# Fitting a helical minibinder to YajD

A glutamate, set in a loop between a valine and a proline, is the only acidic residue in this site on YajD, a putative HNH nuclease from Rhodobacterales. Facing it is a 78-residue minibinder. All structures and binding effects here are computed rather than measured.

Target sequence: MAKLCGAPGCEEVARDGFPRCPDHQAEQDARRAAQKAAAQRTPQAAAARALYADPRWMRAARGFLARHPLCVDCLELGVVEPATDVDHVTPHKGDGALFWDRGNWQPLCHRCHSRKTAREVWHGG

Starting binder: SVTELVERRFPRAFRRLKREMQRRHRKMKRHVKRLGLGEEESEEMLEGFYREAHEHYAKMMKRLFGEELSFEDFLGLL

Predicted starting complex, target first:
């Protein structure tokens, strides 16, 4: 005996081995994927904002730039340029361990930092 | 000195490099001044510049002229 789709008000036959018809099963899967992505993005963004808001960050970043005052990307190209930003080599994505790991910091000028951030948004990495 | 030898053998290329070092040093000094830092923090940032700029220009000197640029000689060019 075929089961009906479990979605409210749906009269379609559920796909064999699934609680819903193919259309409602796909819709639920997409909704769950979207919910997971939204939750990851929202908590991640909030965690990141909290990390940058820590008063220790500005002090630590300033001390780091005093000890490492040159943009490493500009140096790679043979140009001696002051660094103005502390960049996380591996994006921290709100993870405090990656955020505070001094081995994950590098000095960049604003232009190089903006370029890296744009690349990470489009490429993931 | 090594820098006098290099300047005698490659005068145009060396003077161009020296002027670039001096230009970047002036840019760095303006950057430090613009930040409005305390004296100790400003000195630390300039020391970081000298260390890292020397490392960079020493590699360039070796690549371009086959000579080692000591830290003391680097500072003397600025």
């Amino acid at each position: 005996m075929a089961k009906l789709c479990g979605a409210p008000g749906c009269e379609e036959v559920a796909r064999d081995g699934f609680p819903r018809c193919p259309d409602h099963q796909a819709e639920q899967d997409a909704r769950r994927a979207a919910q997971k992505a939204a939750a990851q993005r929202t908590p991640q963004a909030a965690a990141a904002r909290a990390l940058y808001a820590d008063p220790r960050w500005m002090r630590a970043a300033r001390g780091f730039l005093a000890r490492h005052p040159l943009c490493v990307d500009c140096l790679e190209l043979g140009v001696v340029e002051p660094a103005t930003d502390v960049d996380h080599v591996t994006p921290h994505k709100g993870d405090g361990a990656l955020f505070w790991d001094r081995g994950n910091w590098q000095p960049l000028c604003h232009r190089c930092h903006s370029r890296k951030t744009a690349r990470e948004v489009w490429h993931g990495g | 000195s090594v820098t006098e030898l290099v300047e005698r053998r490659f005068p145009r290329a060396f003077r161009r490099l020296k002027r670039e070092m001096q230009r970047r040093h002036r840019k760095m000094k303006r950057h430090v001044k613009r930040l409005g830092l305390g004296e100790e923090e400003s000195e630390e940032m300039l020391e970081g510049f000298y260390r890292e700029a020397h490392e960079h220009y020493a590699k360039m000197m070796k690549r371009l002229f086959g000579e080692e640029l000591s830290f003391e000689d680097f500072l003397g060019l600025l």

Each mutant is made from and compared with the current lead, the best design so far. Residues belong to the binder unless marked as the target's.

## 1. Mutant E44→P

E44, in helix 3, rests against target A66. What is your best estimate: does E44→P strengthen, weaken or preserve binding?

Result: Weakens it greatly, by this estimate, and no reliable bound arrangement emerges. Proline lacks a backbone NH and probably distorts the helix where it meets the target.

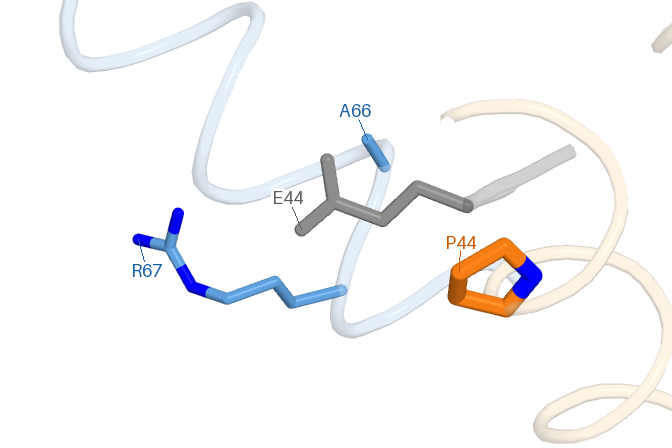
E44→P near target A66 and R67, with the old side chain gray, the new one orange and target residues blue. Only one of the repeated predictions is pictured each time, with dashes for its possible hydrogen bonds; some don't hold up in repeat predictions, and the text doesn't count them.

## 2. Mutant R24→H/K27→R/E41→R

In helix 2, R24 and K27 form salt bridges with target E81. R24 also hydrogen-bonds to the backbone of target V80, and K27 touches target P82. E41, in helix 3, meets target R62. How would these mutations change the interaction?

Result: They would weaken it severely, the prediction says, leaving the binder's placement uncertain. Histidine may lack the reach to replace R24, but no single mutation can be blamed.

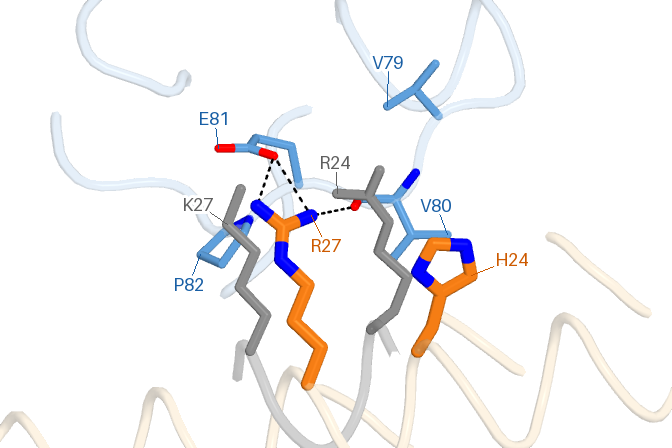
R24→H/K27→R beside target V80, E81 and P82.

## 3. Mutant L37→P

L37, in the loop between helices 2 and 3, only grazes target R62. Can you say what L37→P does to the interaction?

Result: It loosens the predicted interaction drastically, with no convincing complex. So faint a contact cannot explain this; proline may restrict the turn that aligns the two helices.

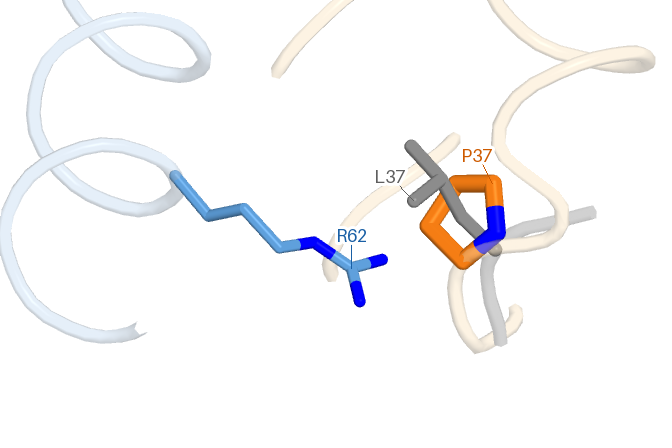
L37→P near target R62.

## 4. Mutant K27→R

K27 pairs with target E81 and lies against target P82. Does K27→R alone make the binder stickier?

Result: No, it is predicted to be about equally sticky, and K27 stays. Arginine keeps both contacts, suggesting that either long, positive side chain serves and that mutant 2's loss involves its other mutations.

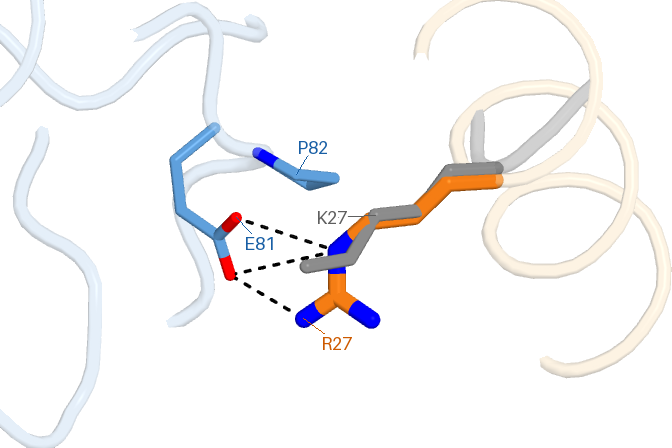
K27→R beside target E81 and P82.

## 5. Mutant H56→N

H56, in helix 3, nestles against target L75, G78 and V80. Would H56→N likely compromise the binder's hold?

Result: Yes, the computed hold suffers badly, and the binder cannot be placed reliably. Small, polar asparagine is probably a poor partner for this greasy patch. The starting design is still the current lead.

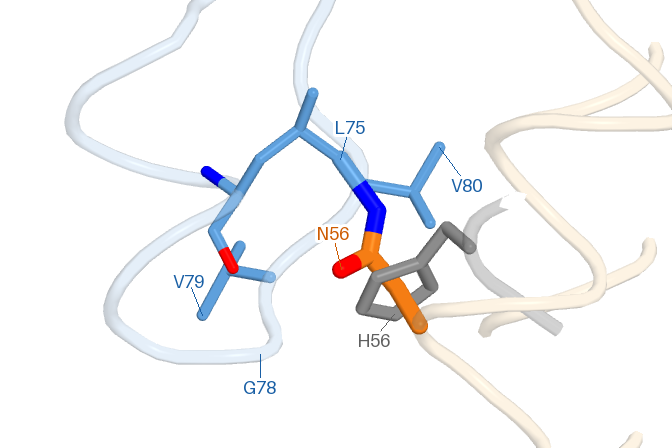
H56→N among target L75, G78, V79 and V80.

## 6. Mutant R24→S/H31→F/M45→W

R24 engages target V80 and E81, while H31, further along helix 2, touches target P82. M45, in helix 3, meets target A66. Would you estimate that these mutations strengthen, weaken or preserve binding?

Result: They strengthen it, by this estimate, and all three enter the current lead. W45 spreads across target L65, A66 and P69, and F31 reaches target P82 and T84. S24 still touches target V80 but gives up the salt bridge and hydrogen bond. Broader aromatic packing plausibly outweighs that loss, though the contributions are not separated.

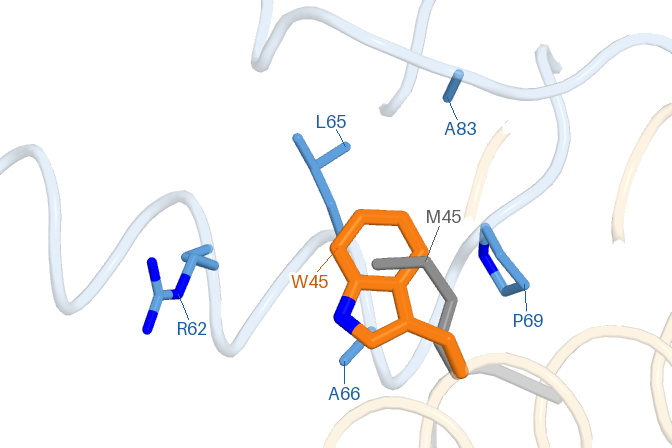
M45→W with target R62, L65, A66, P69 and A83.

## 7. Mutant E41→D

E41 now only brushes target R62. How would E41→D change the interaction?

Result: It likely wouldn't change it, as modelled, so E41 stays. The shorter aspartate makes no lasting target contact, and there is apparently little here to lose.

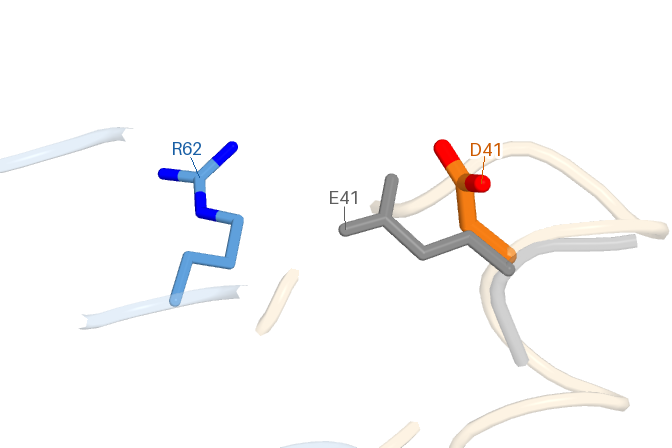
E41→D near target R62.

## 8. Mutant E44→D/R51→P/E52→D

Along helix 3, E44 touches target A66 and R51 hydrogen-bonds to the backbone of target R67. E52 lies against target H68 and L70, hydrogen-bonding to the histidine. What do these mutations do to the interaction?

Result: They loosen it sharply in the prediction, which yields no trustworthy complex. A proline in mid-helix is the natural suspect, although shortening the two acids may also cost contacts.

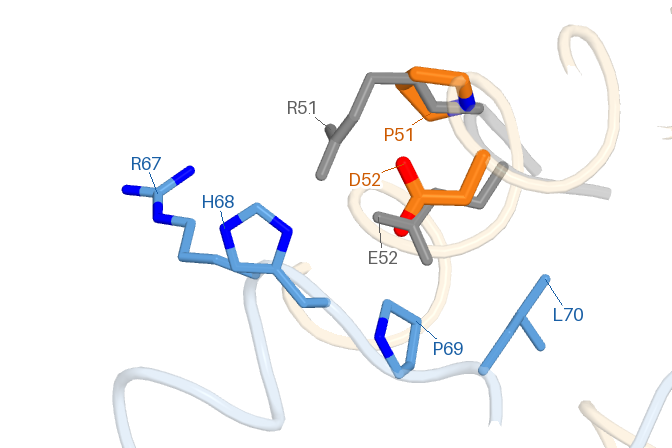
R51→P/E52→D beside target R67, H68, P69 and L70.

## 9. Mutant M28→W/E44→I/E52→R

M28, in helix 2, sits against target P69 and P82. E44 meets target A66, and E52 meets target H68 and L70. Do these mutations make the binder stickier?

Result: No, it is predicted to be far less sticky, with no clear binding position. Tryptophan may crowd the two prolines, or arginine may sit poorly near target R67; neither idea is tested alone.

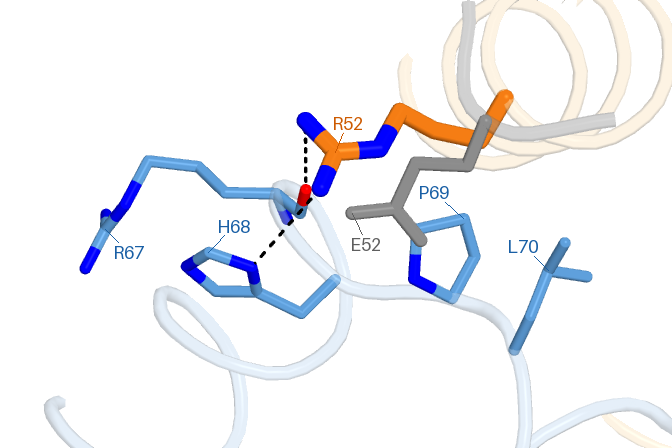
E52→R near target R67, H68, P69 and L70.

## 10. Mutant M28→L/E44→N/F49→T

F49, in helix 3, leans on target L70. M28 contacts target P69 and P82, and E44 contacts target A66. Would these mutations likely compromise the hold?

Result: Yes, the expected hold is much poorer, and how the partners meet becomes uncertain. Threonine and leucine reach less far than the residues they replace and may leave the nonpolar centre underfilled, but the cause is not isolated.

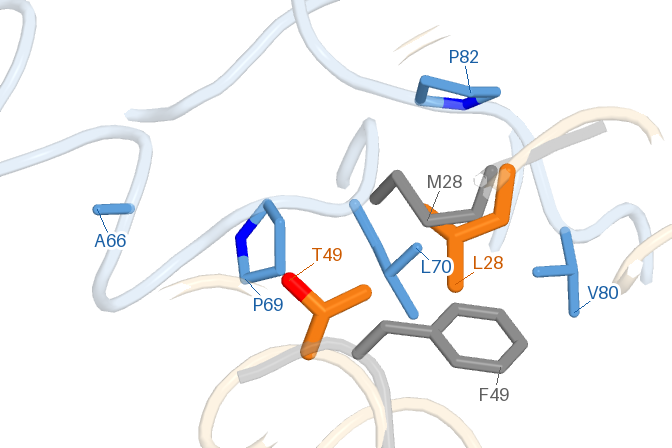
M28→L/F49→T laid onto the current lead's pose, near target P69, L70, V80 and P82.

## 11. Mutant G48→S

G48, in helix 3, makes only glancing contact with target A66 and P69. By your best estimate, does G48→S strengthen, weaken or preserve binding?

Result: Strengthens it, by this estimate, and S48 joins the current lead. Serine hydrogen-bonds to the backbone of target A66 and touches target P69, probably filling a small gap with a well-placed hydroxyl. Elsewhere, K27 gains packing against target E81, and L37 against target R62. E44 leaves target A66 and E52 leaves target H68, so those contacts appear dispensable.

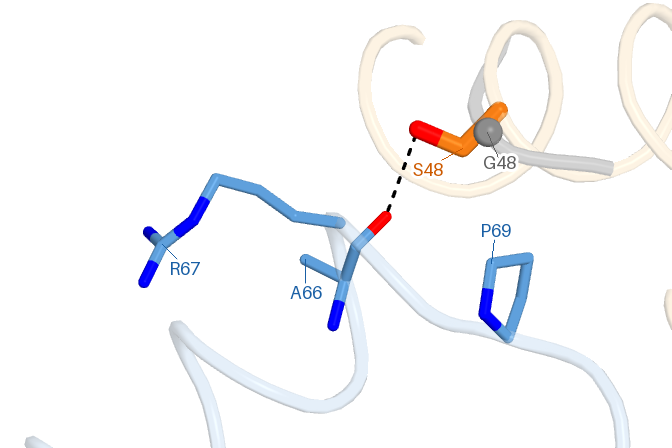
G48→S beside target A66, R67 and P69.

## 12. Mutant F31→N/L35→H/A53→N

In helix 2, F31 rests on target T84 and L35 skims target R62. A53, in helix 3, just reaches target L70 and V80. How would these mutations change the interaction?

Result: They would greatly weaken the modelled interaction, and the binder sits differently. N31 and H35 make no stable target contact, while N53 hydrogen-bonds to the backbone of target R67. Making three nonpolar positions polar probably undermines the packing behind the earlier arrangement.

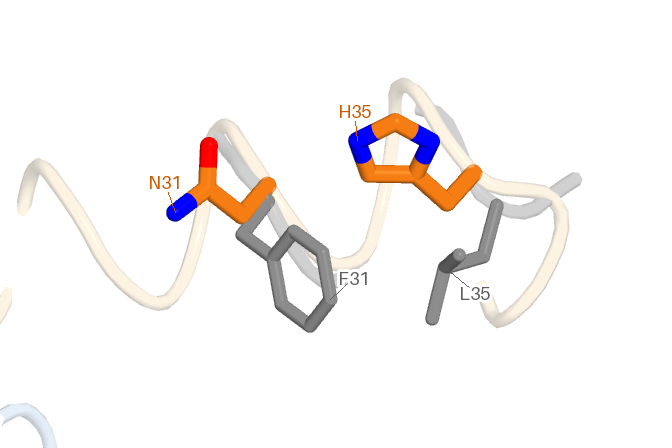
F31→N/L35→H with the two binders overlaid and no target residue close enough to draw.

## 13. Mutant L37→I/E41→D/Y57→W

L37 lies against target R62, which E41 scarcely reaches. Y57, in helix 3, contacts target V80. Can you say what these mutations do to the interaction?

Result: They loosen the computed interaction severely, leaving no dependable fit. Since E41→D is neutral in mutant 7, a branched isoleucine in the loop or a bulkier ring at 57 seems the likelier cause.

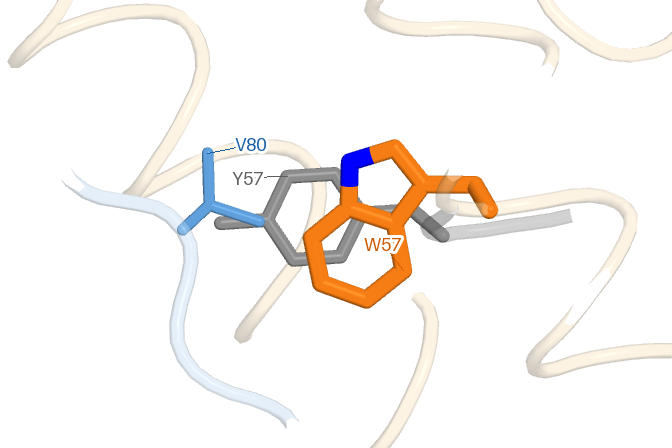
Y57→W beside target V80.

## 14. Mutant H56→V

H56 touches target L75, G78 and V80, and now also hydrogen-bonds to that glycine's backbone. Does H56→V make the binder stickier?

Result: Yes, stickier in the prediction, and V56 is carried forward. Valine keeps the contacts with target L75 and V80 but loses target G78. Packing against target P69 passes from S48 to F49. Taken with the asparagine of mutant 5, this suggests that the patch rewards nonpolar surface more than hydrogen bonding.

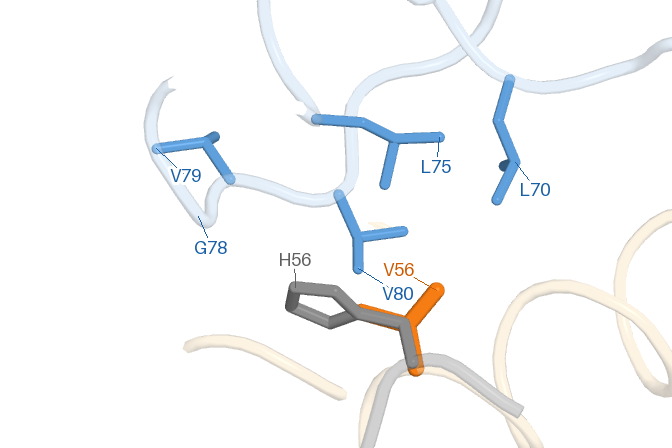
H56→V among target L70, L75, G78, V79 and V80.

## 15. Mutant R23→A/S48→L/A53→L

R23, in helix 2, forms a salt bridge with target E81 and hydrogen-bonds to the backbone of target V80. S48 bonds to the backbone of target A66, and A53 lightly touches target L70 and V80. Would these mutations likely compromise the hold?

Result: Yes, the predicted hold weakens drastically, and no credible complex is found. Alanine cannot make arginine's polar links, and the leucines may be too large for their spaces. Any of the three could contribute.

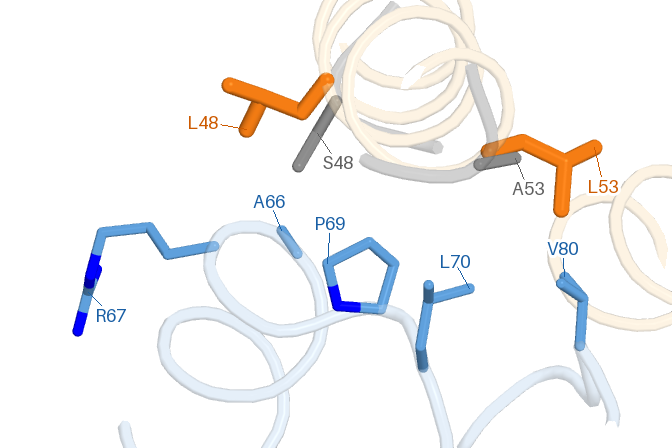
S48→L/A53→L laid onto the current lead's pose, near target A66, P69, L70 and V80.

## 16. Mutant W45→I

W45 now covers target R62, L65 and A66. Would you estimate that W45→I strengthens, weakens or preserves binding?

Result: Weakens it, by this estimate, so W45 stays. Isoleucine reaches only target A66. Being nonpolar is apparently not enough: the broad indole ring spans more of the target helix.

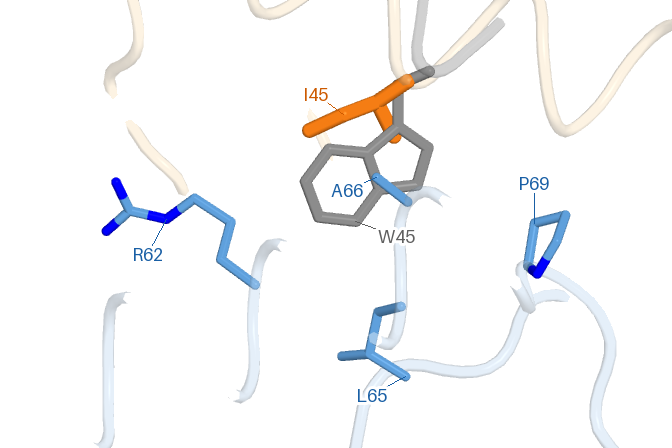
W45→I beside target R62, L65, A66 and P69.

## 17. Mutant L5→R

L5, in helix 1, has no persistent contact with the target. How would L5→R change the interaction?

Result: It likely wouldn't change the predicted interaction, and L5 is retained. Arginine also stays clear of the target, which probably explains why the added charge matters so little.

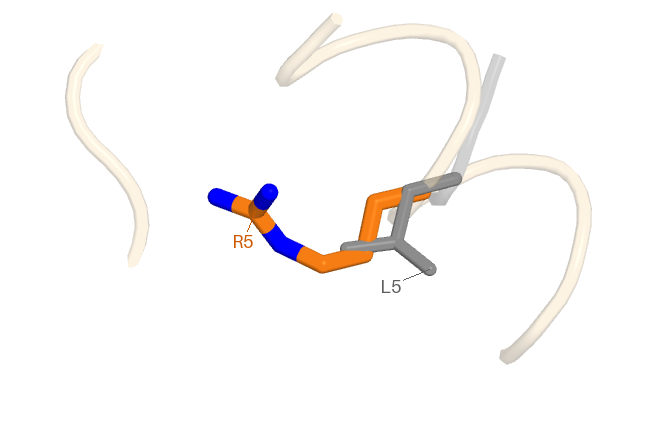
L5→R, with no target residue close enough to draw.

## 18. Mutant W45→N/E52→L/M60→Y

Along helix 3, W45 lies over target R62, L65 and A66, E52 over target P69 and L70, and M60 over target G78. What do these mutations do to the interaction?

Result: They loosen the modelled interaction greatly, despite new hydrogen bonds. N45 bonds to the backbone of target L65 and A66, Y60 to that of target G78, and the L35 backbone to target R62. L52 keeps the glutamate's contacts, and F31 gains target L65 and A83. However, S48 loses its bond to target A66, F49 leaves target P69, and V56 leaves target L75. The gains probably cannot repay these losses and the missing indole, though no mutation is isolated.

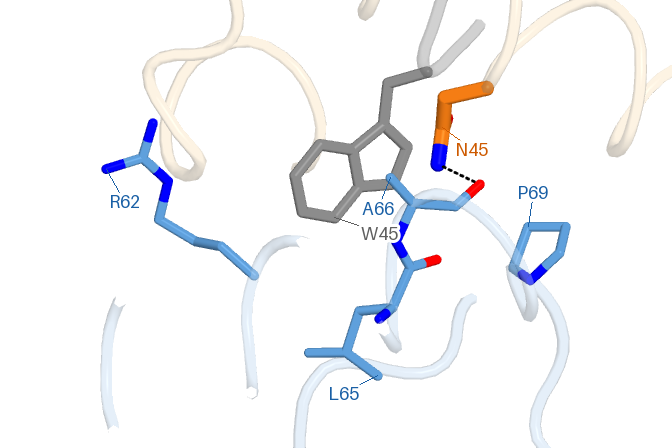
W45→N near target R62, L65, A66 and P69.

## 19. Mutant S70→T

S70 sits in a binder loop without any regular target contact. Does S70→T make the binder stickier?

Result: No, about equally sticky as computed, and S70 stays. Threonine does not engage the target either, so its extra methyl group presumably adds nothing.

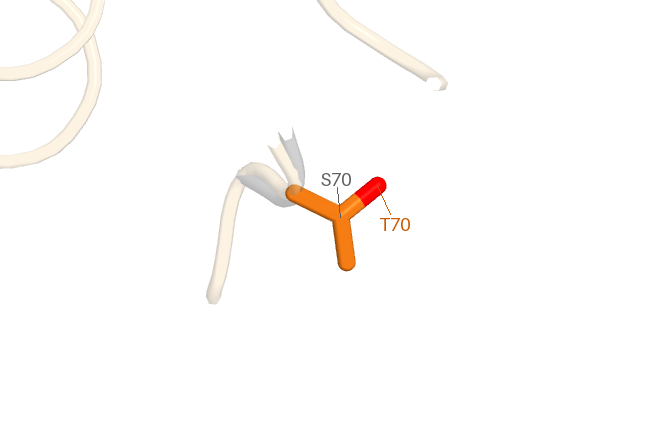
S70→T, with no target residue near enough to show.

## What this target wants

The best design is mutant 14, which carries R24→S/H31→F/M45→W/G48→S/H56→V. It is predicted to bind far better than the start, and its interface is modelled with confidence.

Final binder: SVTELVERRFPRAFRRLKREMQRSHRKMKRFVKRLGLGEEESEEWLESFYREAHEVYAKMMKRLFGEELSFEDFLGLL

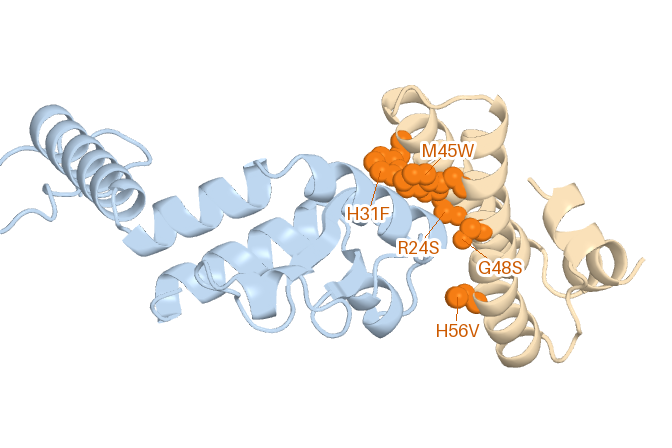
The final complex, with the target pale blue, the binder pale orange and side chains that differ from the start as orange spheres.

The predictions favor a mostly nonpolar face on helices 2 and 3. Single mutations give the clearest lessons: a broad aromatic at 45 over target R62, L65 and A66, a small hydrogen-bond donor at 48 for the backbone of target A66, and a compact nonpolar side chain at 56 against target L75 and V80.

Positive side chains at 23 and 27 meet target E81, with lysine or arginine serving at 27. M28, F31, F49 and Y57 together cover target P69, L70, V80, P82 and T84, though the case for keeping them rests on combined mutations.

The predictions disfavor proline in helix 3 or at loop position 37, asparagine at 56, and trading broad nonpolar packing for extra hydrogen bonds. The mutations away from the interface, at 5 and 70, bring no predicted gain.